Designing an antibody Fv against a hydrogenase formation chaperone

The target is a HypC/HybG/HupF family hydrogenase formation chaperone from the Parcubacteria group, or possibly one domain of it.

Target sequence: MCLTLPKKVIEIKENSVIVENHDGARQELKTIVDLAIGDFVISQRGIIIEIMDIEQAKEILNILQEQGGTI

Starting Fv, numbered sequentially along each chain: VH: QVQLLESGAELARPGASVKLSCKASGYEFDIEFFQWVRQRPGQGLEWIGAIIAEIDFTRYSQKFKGKATLTADTSSSTASMQLSSLASEDSAVYYCARFHKKKDYWGQGTSVTVSS VL: DIQMTQSPSSLSASLGGKVTITCKANQDIRNYLAWYQHKPGKGPRLLIYYATRLASGISSRFSGSGSGRDYSFSISNLEPEDAATYYCLQTGIWPFTFGGGTKLEIK

Folding the sequences together gives this model.
């Protein structure tokens, strides 16, 4: 079963953004919309497809913290 | 320079289907993202749907689910929209659009007329 | 789908004046809101994105403001070419949705 985990935008570039996974890993994603630092996003094959609801993203990340750390 | 060329006007009978196309040229885009919008006579703009061709990602407004079907071909930078089960309220001008680098690009509009 | 309530539906203003148009979303769209100009026989034209940012090549006479659910758009120093219909479009939550439009006449 694959989990779609929120990724946090930490840097804005001209045609892409840098995001950070829940475990701190960073990757560059392409986007079709403008994003803001701090947005949580979902991607598919390197392209951001959705901006996740901030409260939902925080809830998911909080659950991961309660289960004993960085999964 | 950048052009979105839409297919020509359509005249159709109720119950028929039509397929509109939109070809992008004049610039190489990072992502083949196309949006579709319509305007019925005397009405405002209505967002229909969008497609990201490289990943076959589509989204539709609720009103157009079952009415519109989006496809795209990255090799030719061409997006298509099929409108099914046409009714008089589907008579409108249909636009395709793309967004790139703080700017958007629009086709000239395709008129669809549904008459008995 | 997100509902966008745009007002007024029409207005008339004098050359050199200023107008303000509003859009209200029925939920928080986090500044993912664009403003478009649309004239008959032409495709729409992007003026403002992300609530406050000018699109490429757009005059600073156009401005946007707001946050959360409530957004405003203004045109200052009105010119004859500003006669058009203006729309907001929310782009934060699929599917995107337009406001009902505001027809601006210059008298």
């Amino acid at each position: 079963m694959c989990l779609t985990l929120p990724k946090k935008v930490i840097e804005i570039k001209e045609n892409s953004v840098i995001v950070e996974n829940h475990d701190g890993a960073r990757q560059e994603l392409k986007t079709i919309v403008d994003l803001a630092i701090g947005d949580f996003v979902i991607s598919q094959r390197g392209i951001i497809i959705e901006i996740m609801d901030i409260e939902q993203a925080k809830e998911i990340l909080n659950i991961l913290q309660e289960q004993g750390g960085t999964i | 320079q950048v052009q979105l060329l839409e297919s020509g006007a359509e005249l159709a009978r109720p119950g028929a289907s039509v397929k509109l196309s939109c070809k992008a040229s004049g610039y190489e885009f990072d992502i083949e993202f196309f949006q579709w919008v319509r305007q019925r006579p005397g009405q405002g703009l209505e967002w229909i749907g969008a497609i990201i061709a490289e990943i076959d990602f589509t989204r539709y407004s609720q009103k157009f689910k079952g009415k519109a079907t989006l496809t795209a071909d990255t090799s030719s930078s061409t997006a298509s929209m099929q409108l099914s089960s046409l009714a008089s309220e589907d008579s409108a001008v249909y636009y395709c659009a793309r967004f790139h680098k703080k700017k958007d690009y629009w086709g000239q509009g395709t008129s669809v007329t549904v008459s008995s | 789908d997100i509902q966008m309530t745009q007002s007024p539906s029409s207005l008339s203003a004098s050359l050199g004046g200023k107008v303000t148009i509003t859009c209200k979303a029925n939920q928080d769209i986090r500044n993912y809101l664009a403003w478009y100009q649309h004239k008959p026989g032409k495709g729409p034209r992007l003026l403002i994105y992300y609530a406050t940012r000018l699109a490429s090549g757009i005059s600073s006479r156009f401005s946007g403001s707001g946050s959360g659910r409530d957004y405003s758009f203004s045109i200052s120093n009105l010119e004859p070419e500003d006669a058009a219909t203006y729309y907001c479009l929310q782009t934060g939550i699929w599917p995107f949705t337009f406001g009902g439009g505001t027809k601006l006449e210059i008298k």

All structures and binding changes here are computed, and none is confirmed by measurement.

1. Q: With VH Asp30Glu, VH Ile31Leu and VL Tyr49Phe, would the Fv lose grip on the target? A: Yes, its predicted grip would loosen. In CDR-H1, Asp30 hydrogen-bonds to target Asn15 and Ile31 nestles against target Lys30, Thr31, Ile32 and Ile47, while framework Tyr49 touches target Asp34. The variant has no reliable pose, and any of these conservative swaps could be responsible.

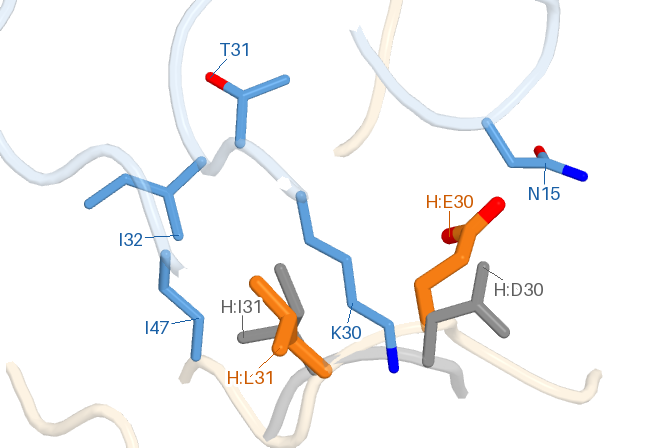
VH Ile31Leu and Asp30Glu near target Asn15, Lys30, Ile32 and Ile47, with old side chains gray, new ones orange and target residues blue. In every panel, a dashed line is a polar contact in that particular model; some don't hold up in repeat predictions, and the text doesn't count them.

2. Q: How's binding affected by VH Ile55Glu with VH Asp56Asn? A: Negatively, the prediction says. In CDR-H2, Ile55 lies against target Gln44, Arg45 and Ile47, with backbone hydrogen bonds to the first two; Asp56 only grazes Arg45. The variant's placement is uncertain. Glutamate may suit this partly hydrophobic spot poorly, though neither mutation is tested alone.

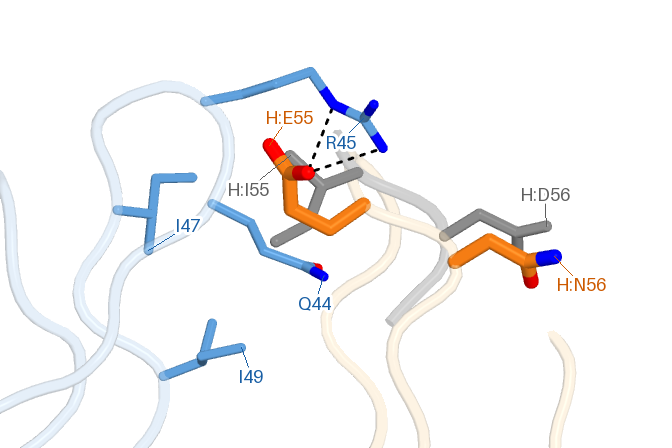
VH Ile55Glu and Asp56Asn with target Gln44, Arg45, Ile47 and Ile49.

3. Q: What's the verdict on VL Arg53Gln with VL Phe96Pro? A: Unfavourable, with weaker predicted binding. Arg53 in CDR-L2 forms a salt bridge with target Asp34, while Phe96 in CDR-L3 has no lasting target contact. No dependable pose emerges. The lost charge could be the cause, but proline could also distort its loop.

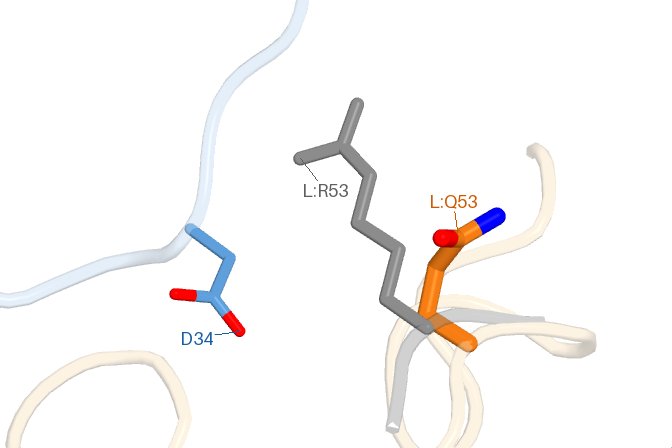
VL Arg53Gln beside target Asp34.

4. Q: Up, down or flat: how does VL Tyr49Trp affect predicted binding? A: Flat. Tryptophan rests against target Asp34 as tyrosine does, and VL Tyr32 gains contact with Asp34 and a hydrogen bond to the target's Ala36 backbone. A larger ring seems to offer the aspartate little more, and the starting design remains the running best.

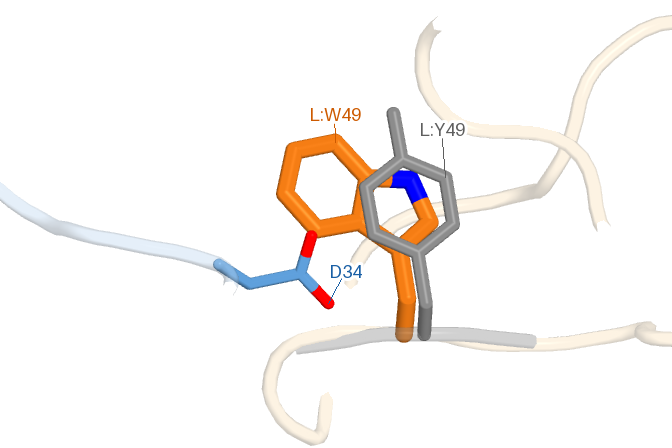
VL Tyr49Trp beside target Asp34.

5. Q: Is the variant with VH Phe33Arg and VH Glu54Asp worse at binding than the running best? A: Yes, it is predicted to be worse. Phe33 in CDR-H1 leans on target Ile32, and Glu54 in CDR-H2 brushes target Arg45. The variant cannot be placed confidently. Putting a charge against isoleucine is a plausible cause, although the shortened acid may contribute.

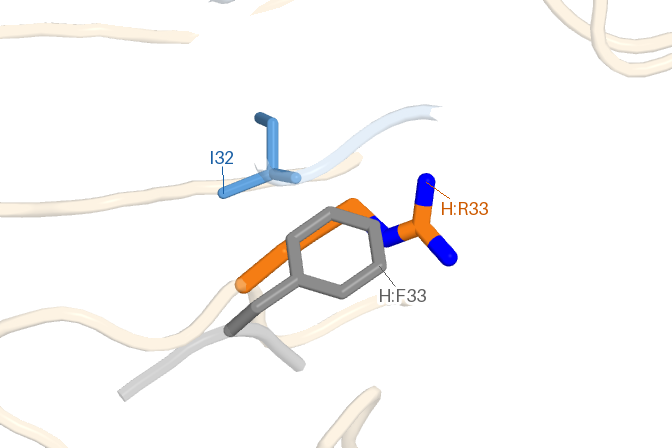
VH Phe33Arg beside target Ile32.

6. Q: Is predicted binding enhanced by VH Phe99Trp? A: No, it is essentially unaltered. The larger CDR-H3 ring turns a glancing touch on target Ile32 into real packing, and VH Asp30 gains a backbone hydrogen bond to target Lys30. These additions bring no clear benefit, so Phe99 stays.

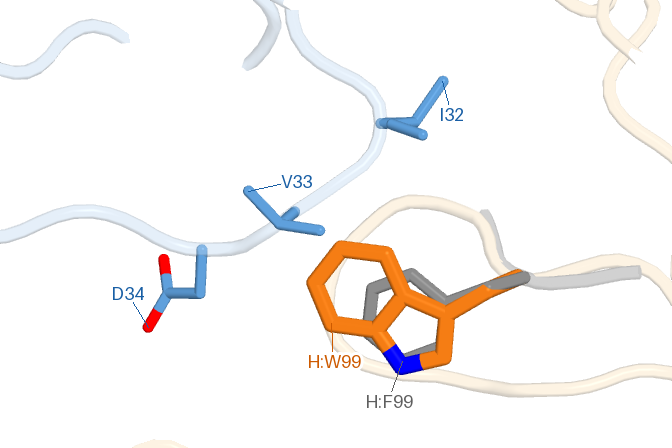
VH Phe99Trp near target Ile32, Val33 and Asp34.

7. Q: Would the VL Tyr49Arg variant lose grip on the target? A: No, its modelled grip would tighten. Arginine keeps this framework position's contact with target Asp34 and adds a salt bridge to it. VL Tyr50 also settles against Asp34, while VL Trp94 loses touch with target Ile32. Since tryptophan gives no gain here, charge is the likely advantage. This becomes the running best.

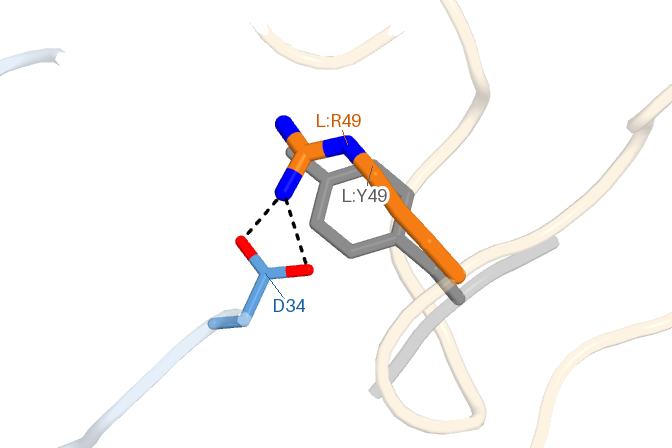
VL Tyr49Arg beside target Asp34.

8. Q: How's predicted binding affected by VL Tyr32Trp? A: Negatively. Tyr32 in CDR-L1 hydrogen-bonds to target Asp39 and sits against target Ile51. With tryptophan, the pose becomes unreliable. The rigid double ring may fit badly, or may be unable to offer Asp39 a hydrogen bond from the same place.

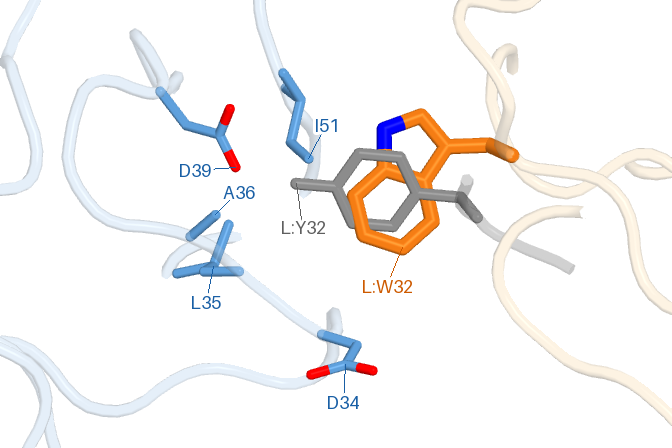
VL Tyr32Trp among target Asp34, Leu35, Ala36, Asp39 and Ile51.

9. Q: What's the verdict on VH Phe33Ile? A: Strongly unfavourable, with much weaker predicted binding. The phenylalanine ring that meets target Ile32 is gone, and no trustworthy pose remains. Isoleucine is also hydrophobic, so this position seems to need something more, perhaps the ring's reach or flat face.

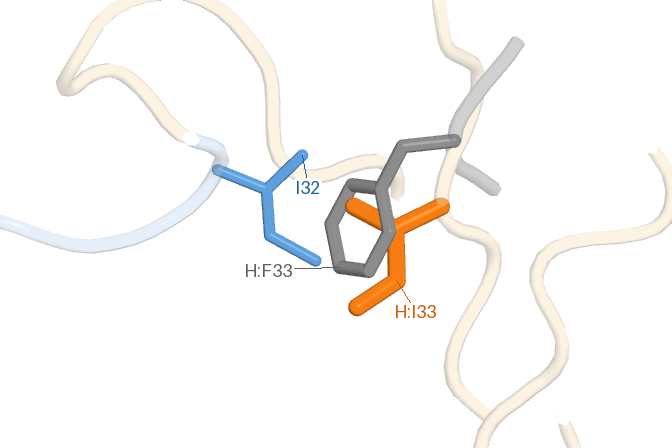
VH Phe33Ile beside target Ile32.

10. Q: Up, down or flat: how does VH Lys101Gly affect predicted binding? A: Up. This CDR-H3 lysine forms a salt bridge with target Glu14 in the starting design, but in the running best it only rests against target Asn15. Glycine scarcely reaches Asn15, so the contacts don't explain the gain; a freer loop is one possibility. The mutation is carried forward.

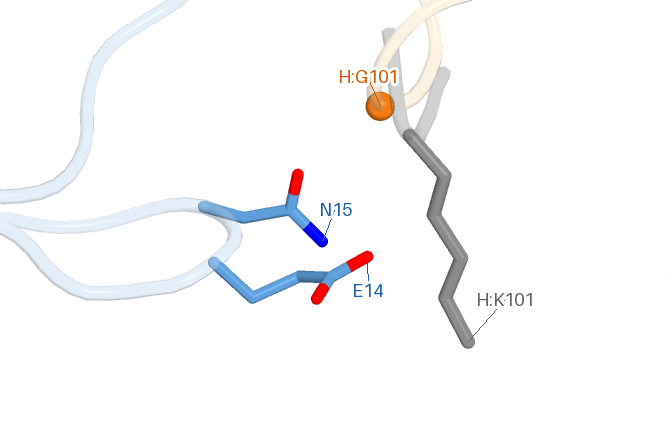
VH Lys101Gly near target Glu14 and Asn15.

11. Q: Is VH Phe33Leu worse at binding than the running best? A: Yes, far worse by prediction. Once again, removing the ring from beside target Ile32 leaves the complex without a reliable pose. Leucine branches farther from the backbone than isoleucine yet fares similarly, which points to the missing ring as the problem.

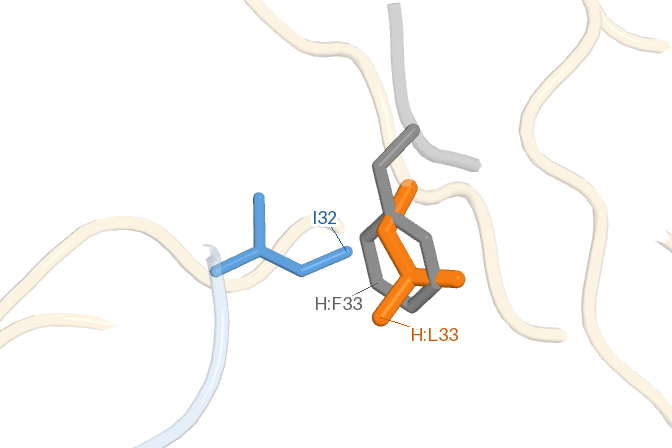
VH Phe33Leu beside target Ile32.

12. Q: Is predicted binding enhanced by VL Tyr32Arg with VL Ile93Arg? A: Yes, enhanced. Tyr32 touches target Leu35 and Ile51 and hydrogen-bonds to target Asp39. Arg32 gives up Leu35, keeps Ile51, forms a salt bridge with Asp39 and hydrogen-bonds to the target's Asp34 backbone. In CDR-L3, where Ile93 has no steady partner, Arg93 pairs with target Asp53. Nearby packing shifts too: VL Arg30 gains Ile51, while VL Arg49 keeps only its salt bridge to Asp34. Positive charge appears to suit this acidic surface, though the credit cannot be divided. Both mutations join the running best.

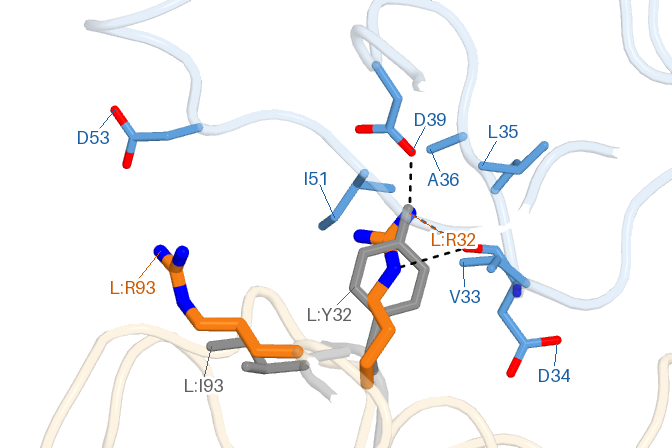
VL Tyr32Arg and Ile93Arg near target Asp34, Leu35, Asp39, Ile51 and Asp53.

13. Q: With VH Phe33Tyr and VL Tyr50Ile, would the Fv lose grip? A: Yes, its grip is expected to loosen. Tyr33 still meets target Ile32, and Ile50 in CDR-L2 still meets target Asp34, so the contacts leave the decline unexplained. The pose survives with an aromatic ring at VH 33, but either mutation could carry the cost.

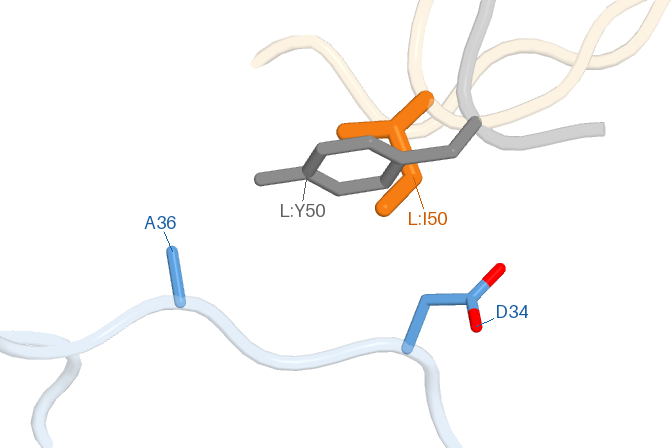
VL Tyr50Ile near target Asp34 and Ala36.

14. Q: How's binding affected by VH Thr58Ile, VL Gly92Leu and VL Phe96Tyr together? A: Positively, in the model. In CDR-L3, Leu92 presses against target Ile51, which glycine only skims, and Tyr96 comes just within reach of target Ile32 and Val33. Position 58 in CDR-H2 has no steady target contact either way. Elsewhere, VH Phe57 gains target Ile32, VH Glu54 makes a backbone hydrogen bond to target Arg45, and VL Arg93 hydrogen-bonds to Ile51's backbone, while VL Arg30 leaves Ile51. Better hydrophobic packing may explain the gain, but no mutation is isolated. All three are kept.

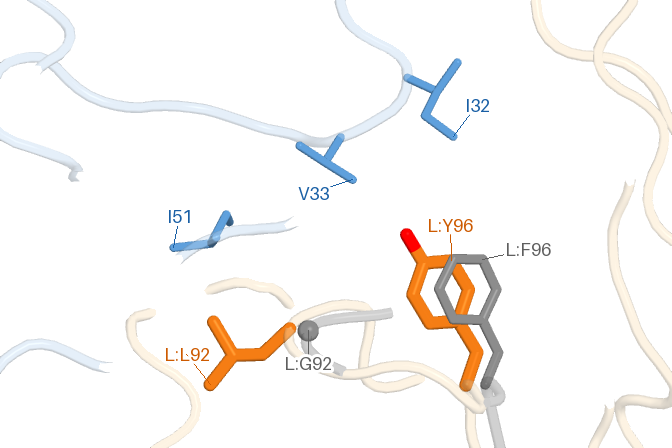
VL Gly92Leu and Phe96Tyr with target Ile32, Val33 and Ile51.

15. Q: What's the verdict on VH His100Leu? A: Neutral, with predicted binding about the same. Neither side chain at this CDR-H3 position holds a contact with the target, so the added hydrophobicity presumably has nothing to work on. His100 stays.

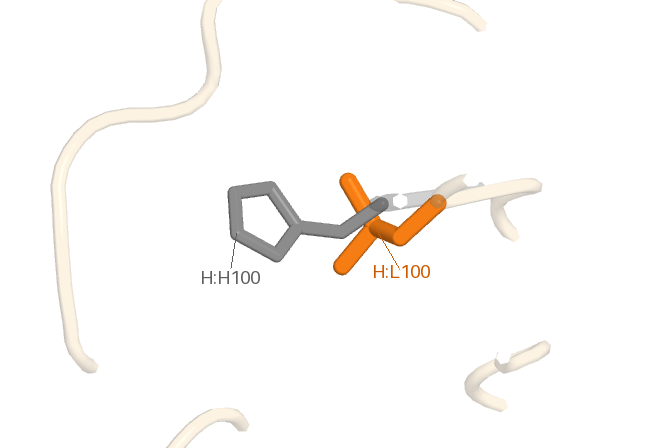
VH His100Leu, with no target residue close enough to draw.

16. Q: Up, down or flat: how does VH Glu28Asp affect predicted binding? A: Flat. This shortens a CDR-H1 side chain while keeping its charge, and neither version steadily engages the target. The running best is unchanged.

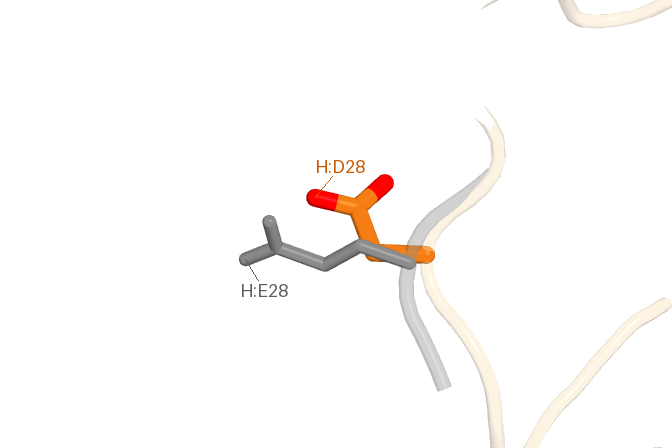
VH Glu28Asp, with no target residue near enough to show.

17. Q: Is the variant with VL Arg30Gly, Arg32Lys and Tyr50Pro worse at binding than the running best? A: No, it is predicted to be about equivalent. Gly30 in CDR-L1 gives up a salt bridge to target Asp39, a hydrogen bond to the target's Met52 backbone and contact with target Ile54. Pro50 lets go of target Asp34. Lys32 loses the hydrogen bond to Asp34's backbone but keeps Asp39 and Ile51, and now lies against Asp34 and target Leu35. VL Arg49 and Thr91 add contacts with Asp34, and VL Trp94 with target Val33. Gains may offset losses, and the variant is not adopted.

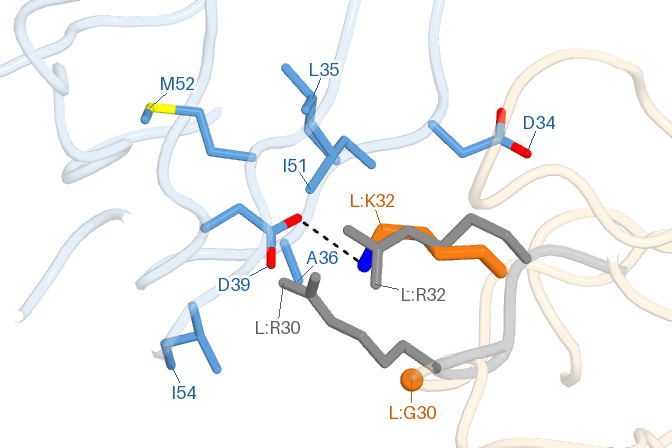
VL Arg32Lys and Arg30Gly near target Asp34, Leu35, Asp39, Ile51, Met52 and Ile54.

The best design overall is variant 14, which has a confident modelled interface and is predicted to bind far better than the start. It carries VH Thr58Ile and Lys101Gly, and VL Tyr32Arg, Tyr49Arg, Gly92Leu, Ile93Arg and Phe96Tyr.

Final sequence: VH: QVQLLESGAELARPGASVKLSCKASGYEFDIEFFQWVRQRPGQGLEWIGAIIAEIDFIRYSQKFKGKATLTADTSSSTASMQLSSLASEDSAVYYCARFHGKKDYWGQGTSVTVSS VL: DIQMTQSPSSLSASLGGKVTITCKANQDIRNRLAWYQHKPGKGPRLLIRYATRLASGISSRFSGSGSGRDYSFSISNLEPEDAATYYCLQTLRWPYTFGGGTKLEIK

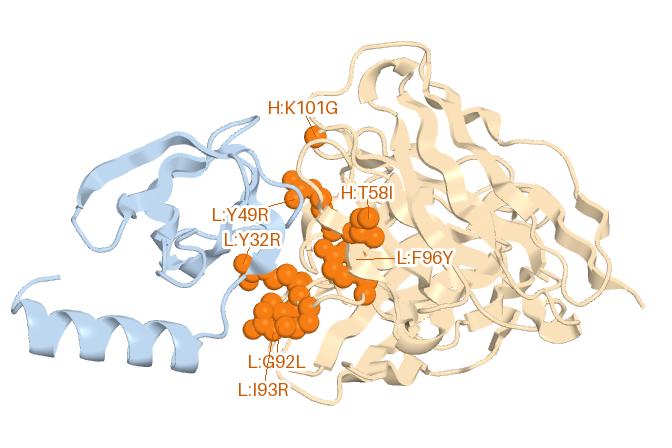
The final complex, with the target pale blue, the binder pale orange and side chains that differ from the start as orange spheres.

What does this target want? The predictions favour positive side chains facing its aspartates: VL Arg49 at target Asp34, and VL Arg32 at target Asp39, where VL Arg30 also reaches. Only Arg49 shows its benefit alone, and Arg30 can be lost without clear cost when accompanied by other changes. At the rim, VH Arg59 pairs with target Glu50.

They also favour hydrophobic cover for the target's isoleucines. VH Ile31, Phe33, Ile52 and Phe57 and VL Trp94 surround target Ile32; VH Ile31 and Ile55 meet target Ile47; and VL Leu92 meets target Ile51. Hydrogen bonds from VL Arg93 and Trp94 to the target's backbone at Ile51 and Ile49 accompany this packing.

The predictions argue most strongly against replacing VH Phe33 with isoleucine or leucine, and also against tryptophan at VL 32. New charges at VH 33 or 55 and removal of the charge at VL 53 are suspect, though seen only in combinations. Larger rings at VL 49 or VH 99 bring no clear predicted gain, and neither do the swaps away from the target at VH 28 and 100.